# Reading a nanobody interface on a PTS EIIB domain

The surface this nanobody covers is made up of a glycine- and serine-rich loop, the helix that follows it, a second loop and a neighbouring hydrophobic patch. It belongs to a PTS EIIB type-2 domain-containing protein from Lactobacillaceae. All structures here are modelled complexes, and the binding outcomes are predicted from them rather than measured.

Target sequence: MSRKLHLLAVCGSGTVSSTMVAEKASDYINTLGFSVDAEESNPAQAIEKIASGNYDLVVYTSPIPGTFDVPVVNAVGLLTGIGEEEVYEKIRKALNGID

Starting nanobody: EVQLVESGGGLVQAGGSLRLFCAASGFVPGEIVDSWLRQAPGKRREWVALIAPDGGTEYADSVKDRFTISRDNAKNTVSLQMNSLKPEDTAIYFCARYIFRLVGGPYVRTTYWGQGTQVTVSS

Numbering is sequential along each chain, with no antibody scheme applied. At the start, binder E31 in CDR1 meets the beginning of the target helix at T15, V16 and S17. CDR2 lies by target G12, S13 and P63, while CDR3 covers the helix face and target L79 and T80. The framework reaches target V76, I82 and E86.

Each trial is made from, and compared with, the best design so far, called the template. All mutations are in the binder.

## Trial 1: A52D + E58Q

With A52D + E58Q in CDR2, predicted binding is stronger. Binder A52 only grazes target G12 and S13, whereas D52 rests against G12 and hydrogen bonds to S62. Binder Q58 keeps the glutamate's contact with target P63, adds Y60 and V76, and hydrogen bonds to N74 and the T61 backbone.

An amide can donate hydrogen bonds where a carboxylate cannot, which may suit this site, though neither mutation is tested alone. Elsewhere, binder Y107 loses its hydrogen bond to target E23. Both mutations enter the template.

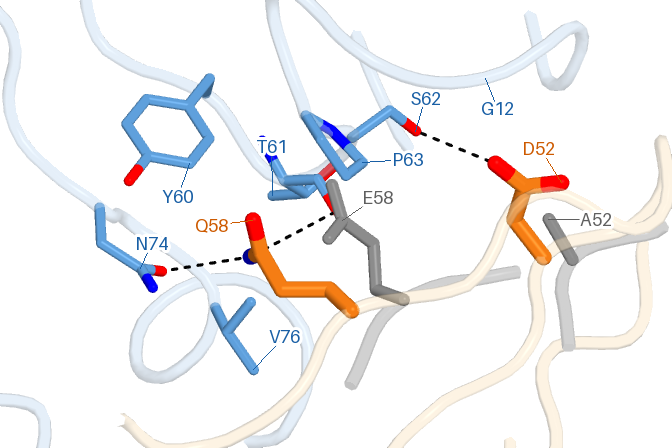
E58Q and A52D beside target G12, T61, S62, P63 and N74, with old side chains gray, new ones orange and target residues blue. Each close-up shows one of several predicted models, with close polar atoms joined by dashes; the text follows the consensus of the predictions, so the two can differ.

## Trial 2: Y107P

Y107P in CDR3 is predicted to strengthen binding. The tyrosine lies across target V16, T19, M20 and E23, and proline keeps all of these except E23. Nearby, binder L102 gains contact with target V16, although binder D52 loses its hydrogen bond to target S62.

A compact nonpolar ring seems sufficient for this helix face, and proline's restricted backbone may help hold the loop in shape. P107 is carried forward.

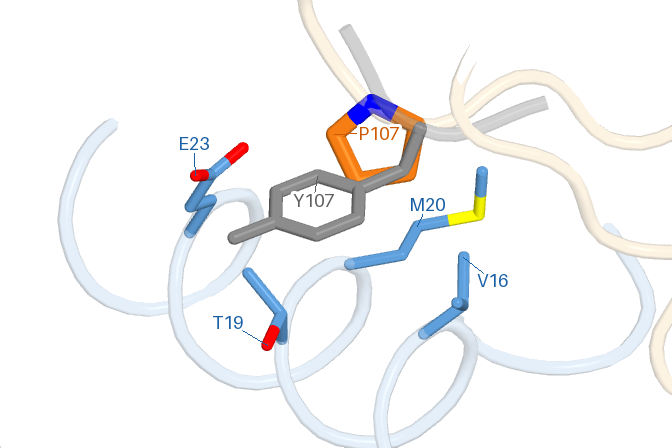
Y107P with target V16, T19, M20 and E23.

## Trial 3: Y98R

Y98R in CDR3 makes predicted binding much weaker. The tyrosine sits against target T80, but the arginine variant cannot be placed reliably on the target, so its contacts are unknown. One plausible explanation is the cost of putting a charge beside the hydrophobic patch around target L79. The template keeps Y98.

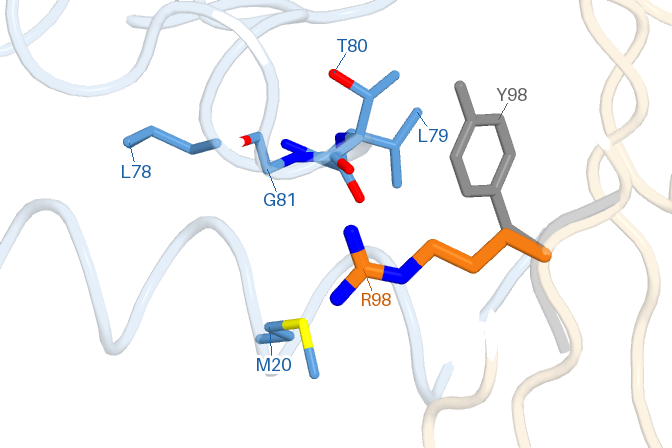
Y98R laid onto the earlier design's pose, near target M20, L79 and T80.

## Trial 4: Q58N

Predicted affinity is higher with Q58N in CDR2. Both amides hydrogen bond to the backbone of target T61 and lean on P63, so the contacts alone do not explain the gain. Asparagine is a methylene shorter and may give up less freedom in making the same interactions. N58 joins the template.

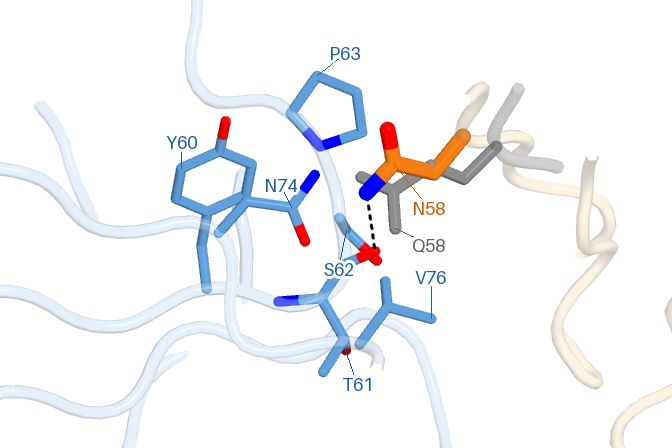
Q58N among target Y60, T61, S62, P63, N74 and V76.

## Trial 5: P106Y + R109H

The CDR3 pair P106Y + R109H is predicted to be very harmful. Binder R109 lies along target M20 and T80 and hydrogen bonds to the L79 backbone, while histidine retains only M20. Binder P106 just brushes target E23, and the tyrosine finds no lasting partner. Farther off, binder E31 loses a hydrogen bond to target S17.

Histidine's shorter reach is a likely cause, but removing a proline could also alter the loop. Neither mutation is kept.

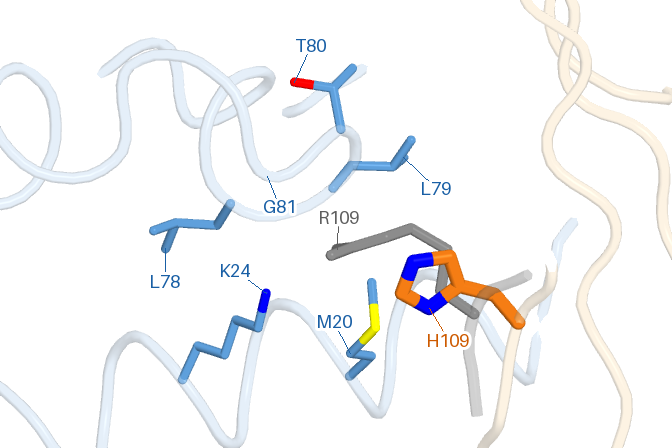
R109H with target M20, K24, L78, L79 and T80.

## Trial 6: P53E + Y98L

P53E + Y98L, in CDR2 and CDR3 respectively, is predicted to be helpful. Binder P53 touches target S13, whereas E53 has no stable contact. Its neighbour D54 now meets target S13 and hydrogen bonds to it, while binder D52 eases away from target G12. Binder L98 preserves the tyrosine's contact with target T80.

Removing the proline may let CDR2 settle differently, and leucine seems large enough for its site. The credit cannot be divided, and both mutations go into the template.

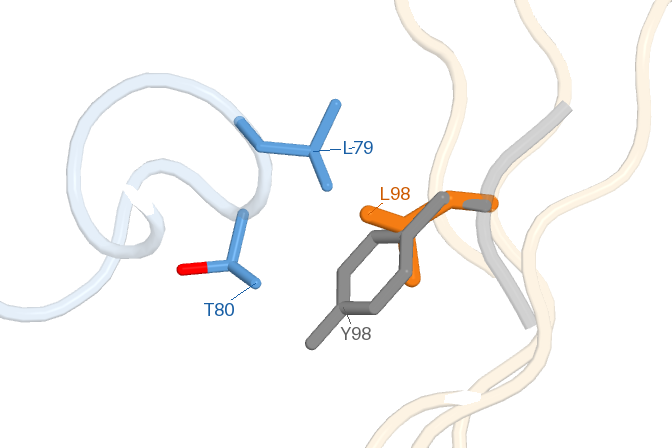
Y98L next to target L79 and T80.

## Trial 7: E31H + F100G

Combining CDR1 and CDR3 mutations in E31H + F100G gives far lower predicted affinity. Binder E31 hydrogen bonds to the backbone of target V16 and S17 and to the S17 side chain, while histidine merely rests on V16. Binder F100 spans target V16, S17, M20 and L79, while glycine hardly reaches V16.

The first turn of a helix exposes backbone NH groups that suit a carboxylate, and a phenyl ring can fill the space between nonpolar side chains. Either loss could be costly. The template is unchanged.

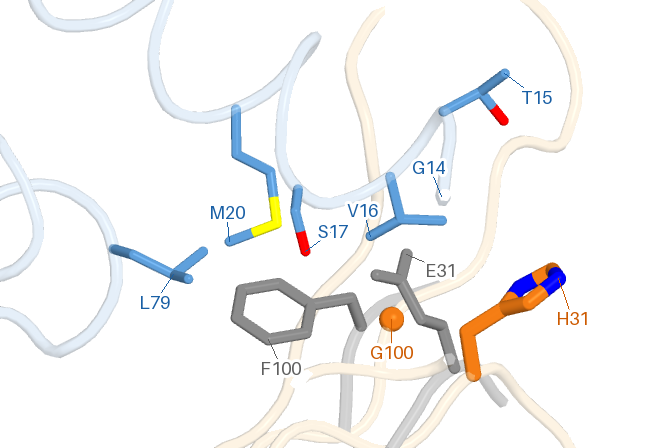
E31H and F100G with target G14, V16, S17, M20 and L79.

## Trial 8: R101G

R101G in CDR3 is predicted to weaken binding. Arginine and glycine both make only marginal contact with target V16, so direct contacts offer no explanation. Glycine may loosen the backbone between binder F100 and L102, both of which lie on the target helix. R101 stays.

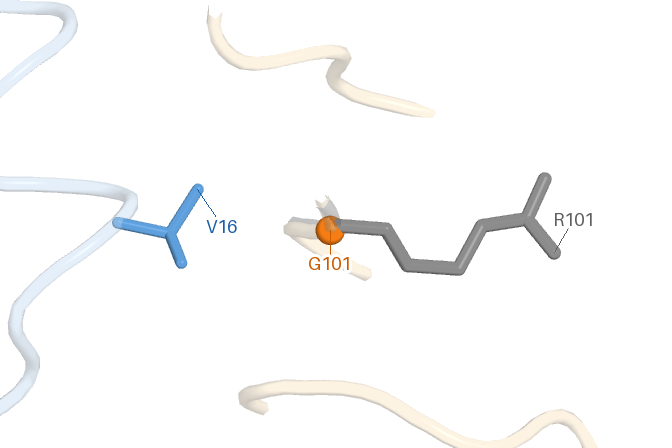
R101G near target V16.

## Trial 9: E31R + D54H

Predicted binding is much weaker with E31R + D54H, in CDR1 and CDR2. Binder R31 loses the glutamate's hydrogen bonds to target V16 and S17 and settles on nothing else. Binder H54 gives up the aspartate's hydrogen bond to target S13 and only skims G12 and S13.

A positive charge should be a poor match for the start of a helix, though both mutations may contribute. A new hydrogen bond from binder N58 to target N74 does not compensate, and the pair is dropped.

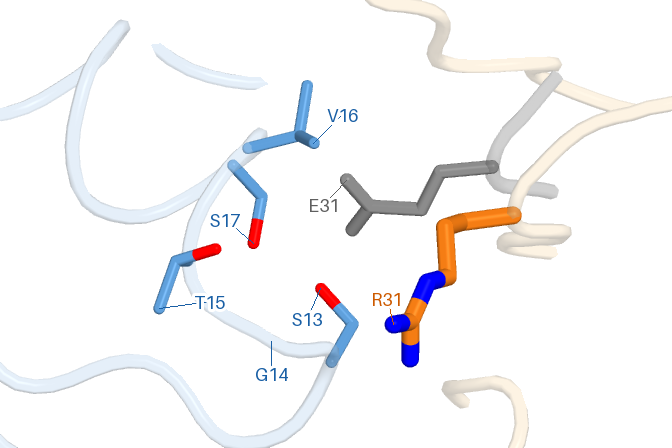
E31R beside target S13, G14, T15, V16 and S17.

## Trial 10: D52Y + F100L

D52Y + F100L, in CDR2 and CDR3, is predicted to weaken binding sharply. The contacts give no clear reason. Binder D52 is only loosely engaged in the template, and Y52 adds hydrogen bonds to target T61. Binder L100 reaches the same target residues as phenylalanine.

Elsewhere, binder D54 loses its hydrogen bond to target S13, and binder P107 shifts from target V16 toward E23. Tyrosine may crowd CDR2, or leucine may fill its site less completely. The template retains D52 and F100.

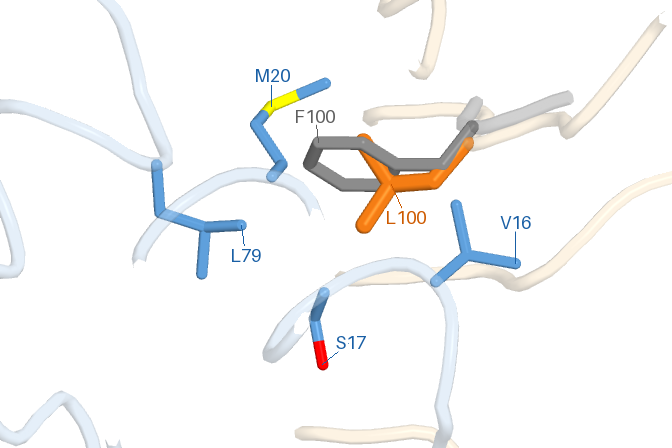
F100L with target V16, S17, M20 and L79.

## Trial 11: V33I + P106R

V33I + P106R, in CDR1 and CDR3, leaves predicted affinity about the same. Isoleucine firms up the valine's faint contact with target L79. Binder R106 forms no persistent contact, even though the acidic target E23 lies near the proline it replaces.

The tolerance of this pair suggests that binder P106 is not essential, which points tentatively to R109H in trial 5. The template stays as it is.

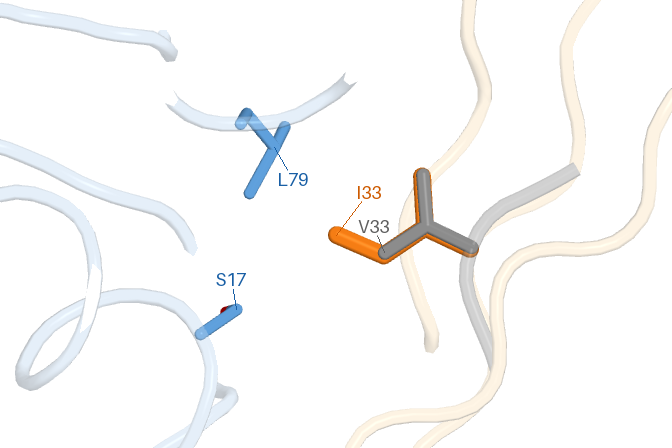
V33I near target S17 and L79.

## Trial 12: L102M + R109T

With L102M + R109T in CDR3, predicted affinity is much lower. Methionine maintains the leucine's contact with target V16. Threonine scarcely reaches target M20, and loses the arginine's contact with T80 and its hydrogen bonds to the L78 and L79 backbone.

Arginine can lay its long stem along nonpolar surface while donating hydrogen bonds to carbonyls, which may outweigh its closeness to the positively charged target K24. R109T is therefore the likelier cause, although it is not isolated. Neither mutation is adopted.

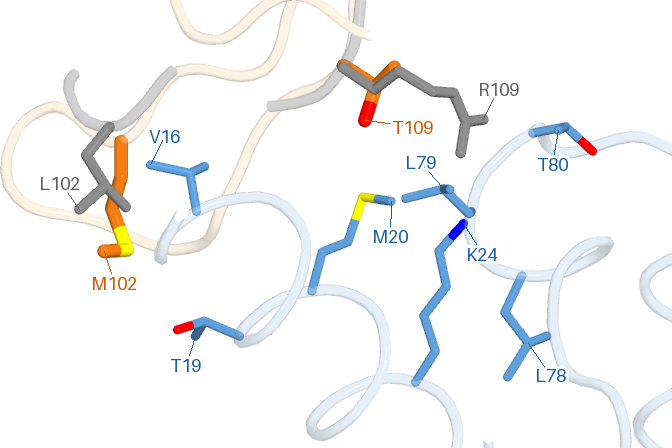
R109T and L102M with target V16, M20, K24, L78, L79 and T80.

## Trial 13: G56T

G56T in CDR2 is predicted to be harmless, with no clear gain. The glycine has no regular contact with the target, and threonine only brushes target S62. The position appears to lie at the rim, with room for a small side chain but little for it to do. The template keeps G56.

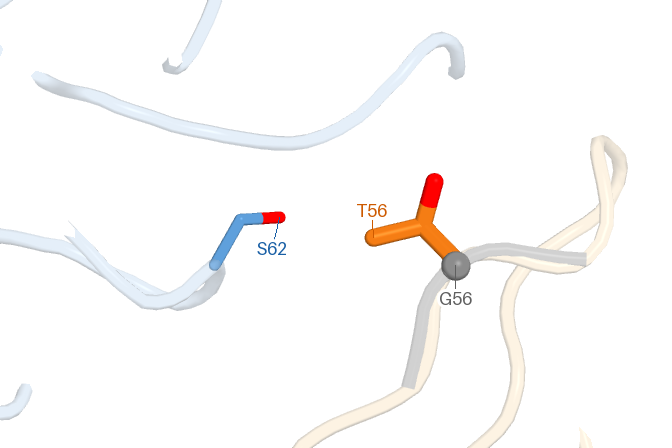
G56T beside target S62.

## Trial 14: E31D + R109G

E31D + R109G, in CDR1 and CDR3, is predicted to be strongly harmful. Binder D31 touches target V16 but makes none of the glutamate's hydrogen bonds. Binder G109 loses the bonds to the backbone of target L78 and L79 and keeps only a trace of contact with M20.

Aspartate preserves the charge, so its missing bonds suggest that reach matters too. How much of the drop belongs to each mutation is unknown. Both are discarded.

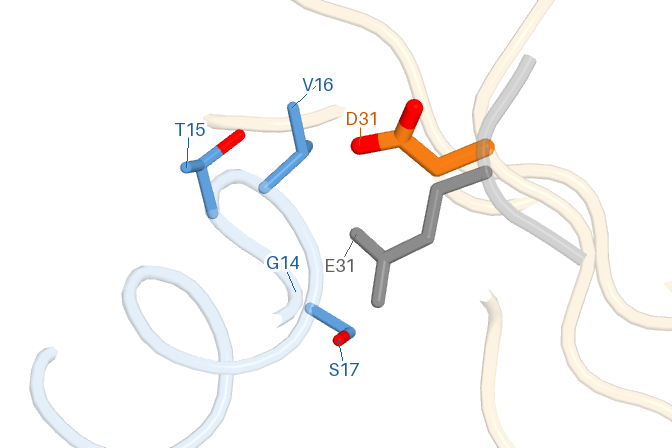
E31D with target G14, T15, V16 and S17.

## Trial 15: T57V

Predicted binding is essentially unchanged by T57V in CDR2. Threonine and valine have similar shapes, and each only grazes target P63. The hydroxyl seems to contribute little at this interface. T57 remains in the template.

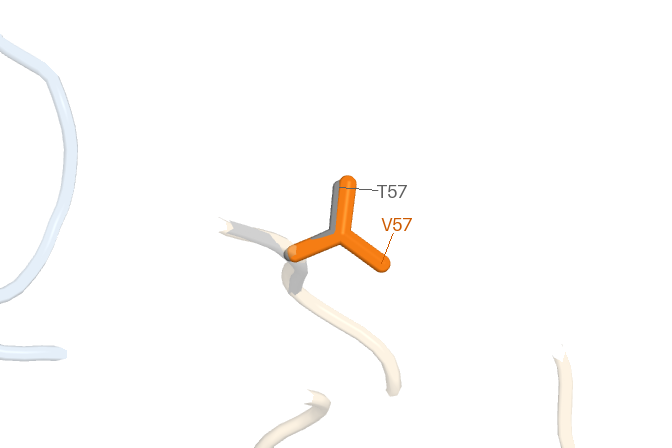
T57V, with no target residue close enough to be drawn.

## Trial 16: L50M

L50M in CDR2 lowers predicted affinity. Leucine sits against target V76, whereas methionine moves to L79. Binder D54 also loses its hold on target S13, which hydrogen bonds to binder E31 instead.

Both side chains are hydrophobic, so shape probably matters here: branched leucine may fit target V76 and support CDR2 better than flexible methionine. L50 is retained.

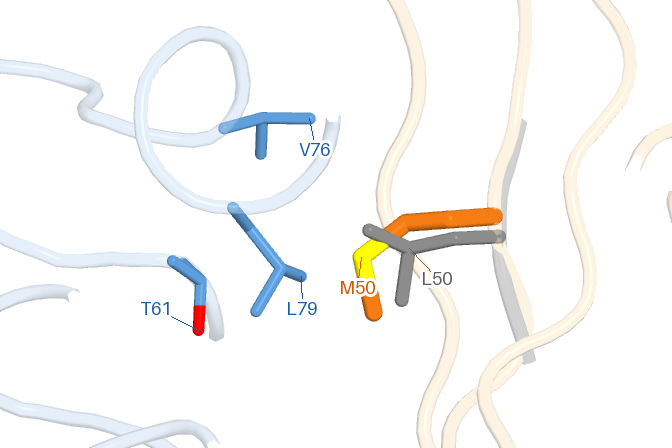
L50M among target T61, V76 and L79.

## Trial 17: E31R

On its own, E31R in CDR1 makes predicted binding far weaker. The glutamate's hydrogen bonds to target V16 and S17 disappear, leaving arginine in glancing contact with target S13 and G14.

This mutation is thus enough to produce a large drop like that in trial 9, and the cost of D54H remains unknown. Histidine, aspartate and arginine all miss the bonds at the start of the target helix, suggesting that the site needs both glutamate's charge and its length. The template keeps E31.

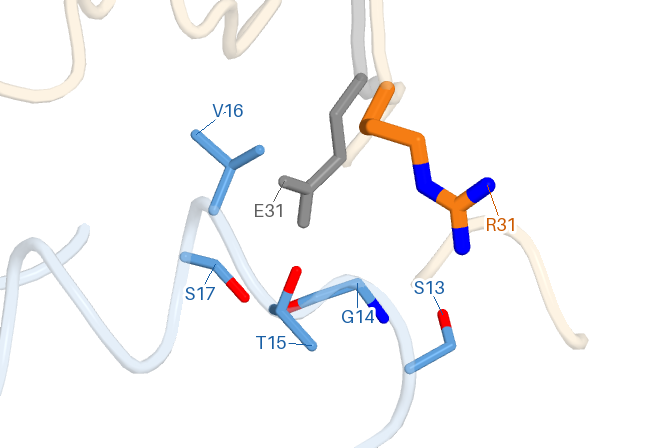
E31R with target S13, G14, T15, V16 and S17.

## The best design and what the target wants

The best design is the template from trial 6, which carries A52D + P53E + E58N + Y98L + Y107P relative to the start. Its predicted binding is much stronger than that of the starting nanobody, and its interface is modelled with confidence.

Final sequence: EVQLVESGGGLVQAGGSLRLFCAASGFVPGEIVDSWLRQAPGKRREWVALIDEDGGTNYADSVKDRFTISRDNAKNTVSLQMNSLKPEDTAIYFCARLIFRLVGGPPVRTTYWGQGTQVTVSS

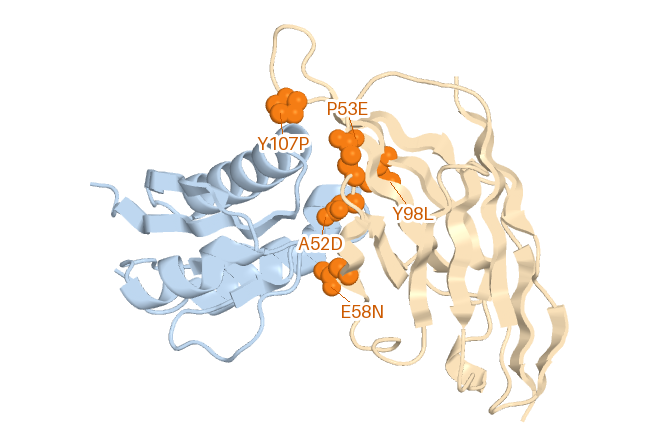
The final complex, with the target pale blue, the binder pale orange and side chains that differ from the start shown as orange spheres.

The predictions favor hydrogen bonds to exposed target backbone, arranged around a nonpolar centre. The clearest case is binder E31 at target V16 and S17. They also favor a short amide at binder position 58 for target T61 and, on evidence from paired mutations only, binder R109 for target L78 and L79.

In the centre, the favored design places binder F100 between the target helix and L79, a compact P107 on the helix face, L50 on target V76 and an uncharged L98 on target T80. Binder D54 bonds to target S13, and the framework contacts with target V76, I82 and E86 are present but untested. Binder positions 33, 56, 57 and 106 tolerate the mutations tried without predicted benefit.

On the binder, the predictions argue against arginine at 31 or 98, methionine at 50 and glycine at 101, and, less certainly, against smaller side chains at 100 or 109.